# Side-chain swaps in a minibinder against ribosome recycling factor

The target is ribosome recycling factor from Candidatus Wildermuthbacteria.

Target sequence: MYQEILNRIKPEMERVISFLDAELAKIRAGRVSIALIEDLLIDCYGAKNQLKQVASLSVSGPRTILIQPWDKTMLLNIEKSILSSGLGVNPIVEGDLVKLVFPAPTEDYRRNLAKVLSEKLEAAKVTVRRWREDGWRQIQDGFRQGKIREDDKFRAKDELQKLVDDYNKKIDEKGDRKNREIME

Starting binder sequence: SFQDLANKFFELLREKRKQGEKFTAEVIEGYFEQVEEENGVEITDPVLLEKKKQAIDAARSVFANQ

A model of the two together, with the target as the first chain:
């Protein structure tokens, strides 16, 4: 009975999380990922091949990508293709390895991103609080209509608060993770 | 080292392609195993097994689509 109220609210809480994820993705922390370069076209083997097809790619630290060609004769092709790609990063050849070091964003820029992050987290928590209020209103209405017993009303209140606490914890965890990304 | 093994694998594939061989996914995996055997290597480390899979998949993308 009150489970239907909770089951109706849980998808709305998931939408808050999905919207927050989309908003946090817009906060560009300057942290590098393999996705920046993996589809880069390399002139090799008589054709253009994606970088991920001709090298093992990994991240070494927050701003460094390592490129280990499967075939070391392709080092010069990879270097040349990166230089002409417009990435703005000079590849460093160390033995059989190509290293890309991306410059870090300024401290003022990081502080601005941290402020935007805080605003997005607060907006998400406000929305969670509004759904808690809506859920509680529906539980109280069900009790007044005789559809929810008194014992179930108190149980429903406790379960609603636990649900809210779980989602607020998820919001905090996402915020902490993004903040560490910004400050790296 | 694994990187030496991978280099020999791709060198073998380049030579076979030069000779006119058409590759299947199974043949390419077989060539990696051939290079392992020729170099007295048996890969058991889970990290290196994943790298082996990646190298074989990469070779399939480059050579088997010819």
């Amino acid at each position: 009975m009150y489970q239907e109220i909770l089951n109706r609210i849980k998808p709305e809480m998931e939408r808050v999380i999905s919207f927050l994820d989309a908003e946090l993705a817009k906060i560009r922390a300057g942290r590098v990922s393999i996705a920046l370069i993996e589809d880069l076209l390399i002139d090799c083997y008589g054709a253009k091949n994606q970088l991920k097809q001709v090298a093992s790619l990994s991240v070494s630290g927050p701003r460094t990508i390592l490129i280990q060609p499967w075939d070391k004769t392709m080092l010069l092709n990879i270097e040349k293709s990166i230089l002409s790609s417009g990435l703005g990063v000079n590849p460093i050849v160390e033995g059989d390895l190509v290293k890309l070091v991306f410059p870090a964003p300024t401290e003022d820029y990081r502080r601005n991103l941290a402020k935007v992050l805080s605003e997005k987290l607060e907006a998400a928590k406000v929305t969670v609080r509004r759904w808690r209020e809506d859920g509680w209103r529906q539980i109280q209405d069900g009790f007044r209509q005789g559809k929810i017993r008194e014992d179930d009303k108190f149980r429903a209140k406790d379960e609603l608060q636990k649900l809210v606490d779980d989602y607020n914890k998820k919001i905090d965890e996402k915020g902490d993770r993004k903040n560490r990304e910004i400050m790296e | 080292s694994f990187q030496d093994l991978a280099n020999k694998f791709f060198e073998l594939l380049r030579e076979k392609r030069k000779q006119g061989e058409k590759f299947t996914a199974e043949v390419i995996e077989g060539y990696f195993e051939q290079v392992e055997e020729e170099n007295g290597v048996e890969i058991t480390d889970p990290v290196l097994l994943e790298k082996k899979k990646q190298a074989i998949d990469a070779a399939r993308s480059v050579f088997a689509n010819q």

All structures and outcomes here are computed predictions, and none has been confirmed by experiment.

## Phe63→Ile

Applied to the starting design, which is the first baseline, Phe63→Ile is predicted to be detrimental to binding. Phe63, in the binder's third helix, rests against target Tyr45, while the variant cannot be placed reliably on the target. A smaller, branched side chain may be a poor substitute for one ring meeting another.

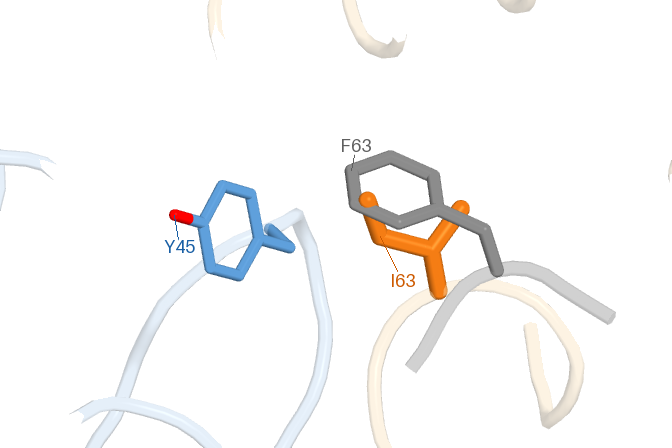
Phe63→Ile laid onto the baseline's pose, with the old side chain gray, the new one orange and target Tyr45 blue. Each close-up shows one of several predicted models, with close polar atoms joined by dashes; some don't hold up in repeat predictions, and the text doesn't count them.

## Gln54→Arg

The predicted effect of Gln54→Arg on binding is unfavorable. Gln54, also in the binder's third helix, lies against target Trp70. Arginine adds length and positive charge, but the variant's placement is uncertain, and the contacts do not explain the loss.

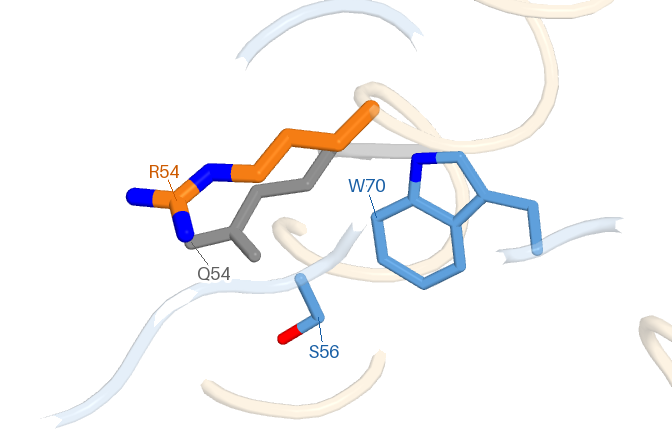
Gln54→Arg beside target Ser56 and Trp70.

## Arg14→Leu

The Arg14→Leu swap seems to hurt modelled binding. From the binder's first helix, Arg14 leans on target Tyr45 and forms a salt bridge with target Asp71. Leucine cannot pair with that carboxylate, which may be why no dependable binding mode emerges.

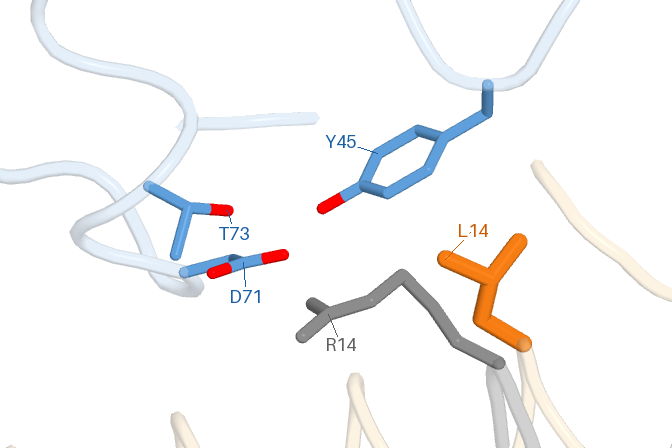
Arg14→Leu with target Tyr45, Asp71 and Thr73.

## Ala6→Asp

Relative to the baseline, Ala6→Asp is expected to bind worse. Ala6, in the binder's first helix, only grazes target Trp70, yet the variant has no convincing fit. A charge that needs water around it may be costly so near the indole ring.

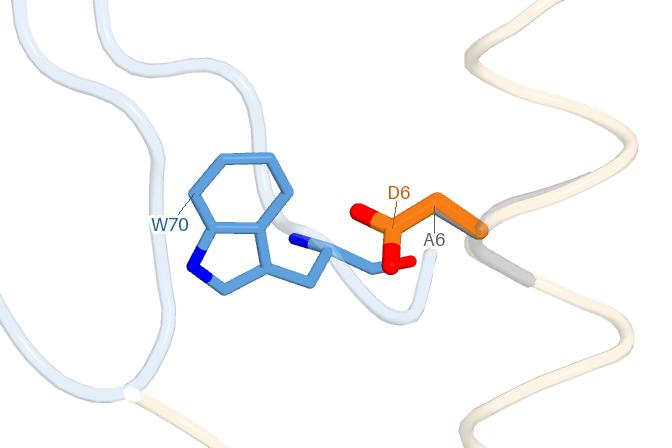
Ala6→Asp laid onto the baseline's pose near target Trp70.

## Asn7→Lys

Asn7→Lys is predicted to weaken binding. Asn7, in the binder's first helix, makes a backbone-to-backbone hydrogen bond with target Trp70, and both touches target Lys72 and hydrogen-bonds to its backbone. The variant's position is unresolved. Lysine plausibly overshoots that backbone and brings like charges together.

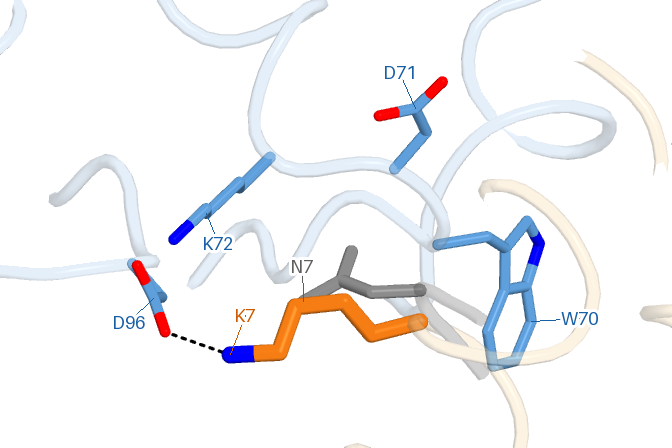
Asn7→Lys among target Trp70, Asp71, Lys72 and Asp96.

## Arg14→Trp and Val62→Arg

The computed effect of Arg14→Trp with Val62→Arg is unfavorable. In the baseline, binder Arg14 pairs with target Asp71, and third-helix Val62 sits against target Tyr45 and Gln53. The swaps remove the salt-bridging charge and replace a compact hydrophobic group with a long, charged one. No trustworthy complex results, and either swap could be responsible.

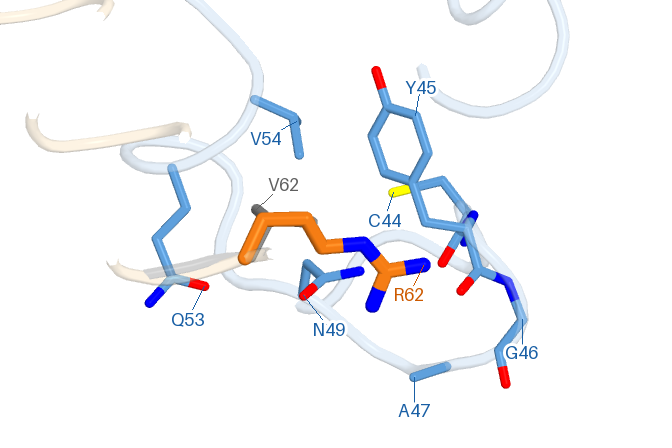
Val62→Arg laid onto the baseline's pose, with target residues including Tyr45 and Gln53.

## Ala58→Pro

Ala58→Pro appears to harm predicted binding. Binder Ala58 meets target Gln53 and Trp70 from within the third helix. Proline lacks the amide hydrogen that a helix relies on, so local distortion may explain why the variant finds no clear placement.

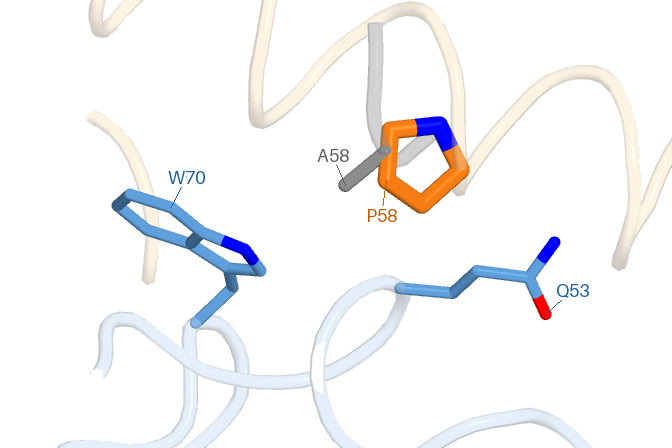
Ala58→Pro next to target Gln53 and Trp70.

## Phe63→Leu

Compared with the baseline, Phe63→Leu is predicted to bind worse. The binder gives up its ring contact with target Tyr45, and the complex becomes uncertain. Since leucine and isoleucine both fall short, hydrophobicity alone seems insufficient here.

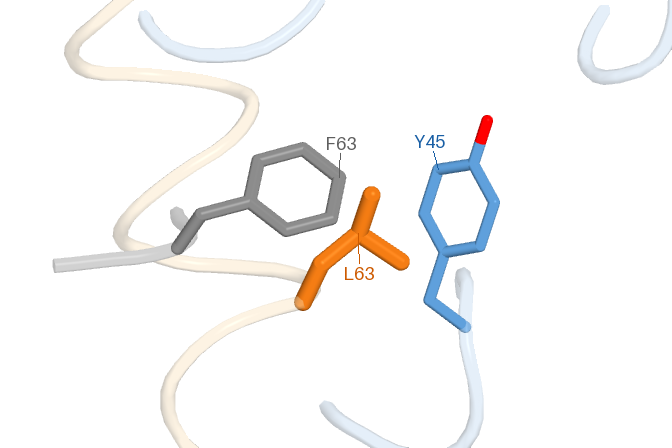
Phe63→Leu beside target Tyr45.

## Phe10→Tyr and Arg14→Ile

Together, Phe10→Tyr and Arg14→Ile are predicted to be detrimental. Phe10, in the binder's first helix, contacts target Trp70 and Asp71. Tyrosine adds a hydroxyl there, while isoleucine removes the charge that pairs with Asp71. The variant does not dock convincingly. Losing the salt bridge could account for this, but the tyrosine's own effect is unknown.

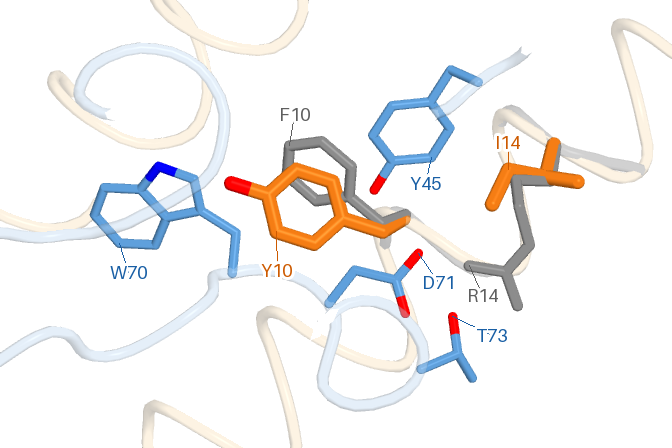
Phe10→Tyr and Arg14→Ile laid onto the baseline's pose, with target Tyr45, Trp70, Asp71 and Thr73.

## Gln54→Trp and Ala58→Asp

The prediction for Gln54→Trp with Ala58→Asp is unfavorable, so the starting design remains the baseline. Both original binder residues touch target Trp70, while their replacements cannot be located with confidence. Burying aspartate beside that ring may be costly, or the new tryptophan may fit poorly.

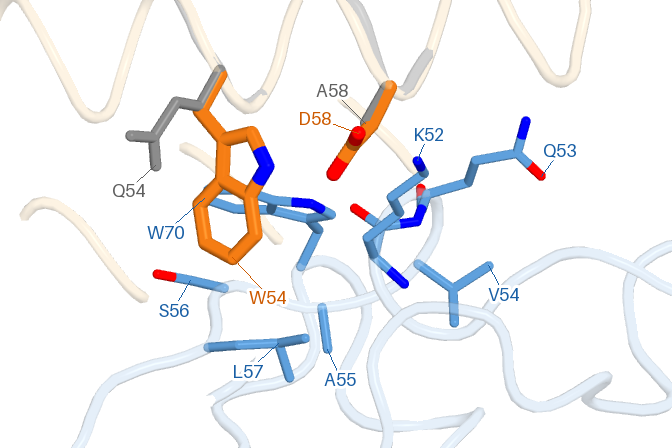
Gln54→Trp and Ala58→Asp laid onto the baseline's pose, with target Lys52 through Leu57 and Trp70.

## Ala58→Phe

Ala58→Phe seems to help modelled binding, and this variant becomes the baseline. Where alanine reaches only target Gln53 and Trp70, phenylalanine also reaches Cys44, Asn49 and Val54. The ring probably fills a partly hydrophobic hollow that a methyl group leaves open.

Other contacts shift too. Binder Asn7 gains a hydrogen bond to target Asp96, and binder Arg14 gains one to target Tyr45. Binder Arg17 now rests against Tyr45 instead of bonding to its backbone, and binder Ser61 loses its packing against target Gln53.

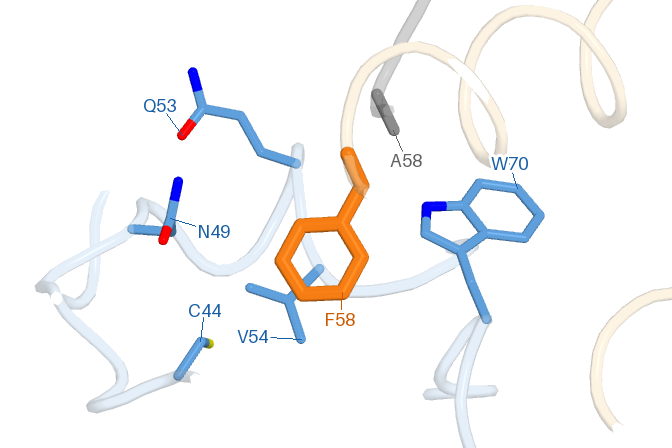
Ala58→Phe among target Cys44, Asn49, Gln53, Val54 and Trp70.

## Gln54→Arg and Ser61→Ala

Relative to the baseline, Gln54→Arg with Ser61→Ala is expected to bind better, and both swaps are carried forward. Binder Arg54 keeps the contact with target Trp70 and adds hydrogen bonds to the backbone of target Lys52 and Ala55. Farther along the helix, Ser61 hydrogen-bonds to target Asn49 in the baseline, whereas Ala61 only brushes it.

Arginine's long reach and hydrogen-bond donors suit exposed backbone carbonyls. However, the same swap is unfavorable alone in the starting design, so any benefit may depend on Phe58 or Ala61. This variant does not separate the contributions of its two swaps.

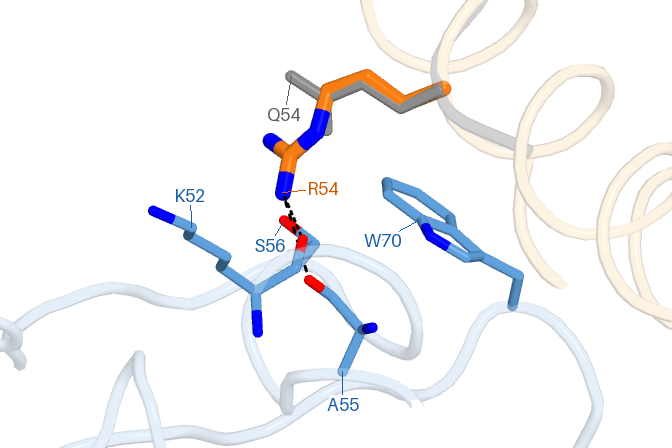
Gln54→Arg with target Lys52, Ala55, Ser56 and Trp70.

## Arg14→Tyr

In this binder, Arg14→Tyr is predicted to be strongly detrimental, and it is dropped. Arg14 hydrogen-bonds to target Tyr45 and pairs with target Asp71, whereas the variant has no reliable arrangement on the target. Every replacement tried here is uncharged, which suggests that the salt bridge matters even with better contacts elsewhere.

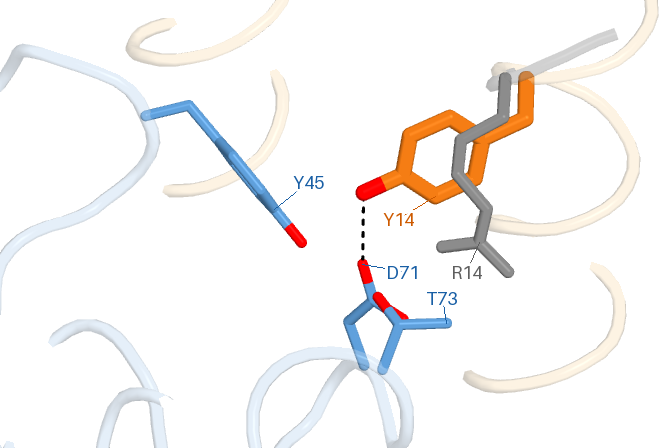
Arg14→Tyr near target Tyr45, Asp71 and Thr73.

## Gln3→Phe

The computed effect of Gln3→Phe on binding is favorable, and the swap joins the baseline. Gln3, early in the binder's first helix, touches target Gln68 and hydrogen-bonds to it and to the backbone of target Pro69. Phenylalanine instead lies across target Ser56, Gln68, Pro69 and Trp70, while binder Asn7 loses its bond to target Asp96. Broader packing apparently outweighs these polar links, perhaps because water can readily replace them.

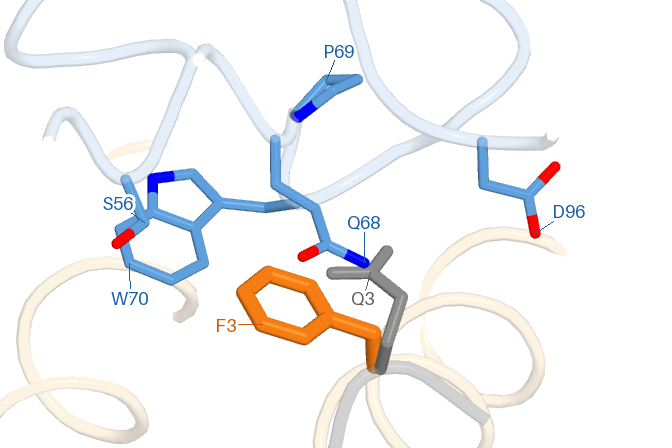
Gln3→Phe with target Ser56, Gln68, Pro69, Trp70 and Asp96.

## Phe3→Leu

Phe3→Leu seems to hurt predicted binding badly, so the binder keeps Phe3. Leucine still meets target Gln68 but loses the packing against Ser56, Pro69 and Trp70. This patch probably rewards the breadth of a flat ring more than hydrophobicity as such.

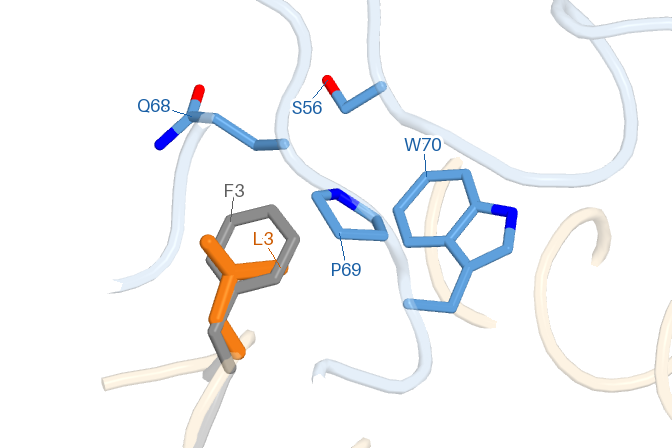
Phe3→Leu beside target Ser56, Gln68, Pro69 and Trp70.

## Gln3→Phe, Gln54→Arg, Ala58→Phe and Ser61→Ala combined

The best design carries these four swaps. It is predicted to bind far better than the starting design, and its interface is modelled with confidence.

Final binder sequence: SFFDLANKFFELLREKRKQGEKFTAEVIEGYFEQVEEENGVEITDPVLLEKKKRAIDFARAVFANQ

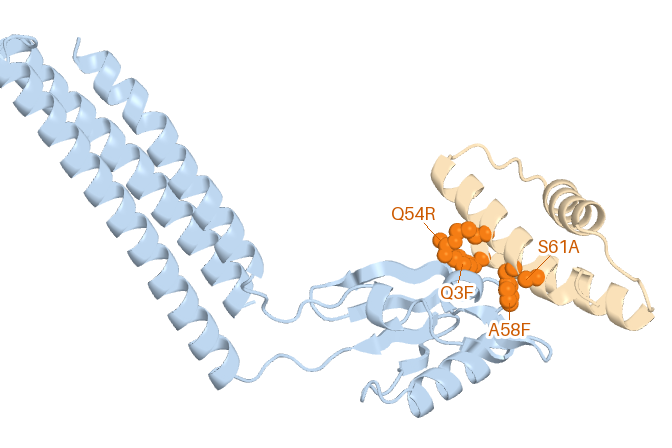
The whole final complex, with the target pale blue, the binder pale orange and the side chains that differ from the start as orange spheres.

The predictions favor a binder whose first and third helices surround target Trp70, here through Phe2, Phe3, Phe10, Lys51, Arg54, Ala55 and Phe58. The clearest gains come from phenylalanine at binder positions 3 and 58, where each ring spans Trp70 and the neighboring surface. Target Tyr45 provides another anchor, met by binder Arg14, Val62 and Phe63, with an aromatic ring preferred at 63.

Among polar residues, the predictions favor binder Arg14 for its salt bridge to target Asp71, and the short amide of binder Asn7 by the backbone of target Lys72. Arg54 also reaches target backbone, but it is supported only alongside Phe58 and Ala61.

They disfavor uncharged replacements at binder position 14, leucine at 3, leucine or isoleucine at 63, lysine at 7, aspartate at 6 and proline at 58. Tyr10, Trp54, Asp58 and Arg62 appear only in unfavorable double swaps, so the case against each is weaker.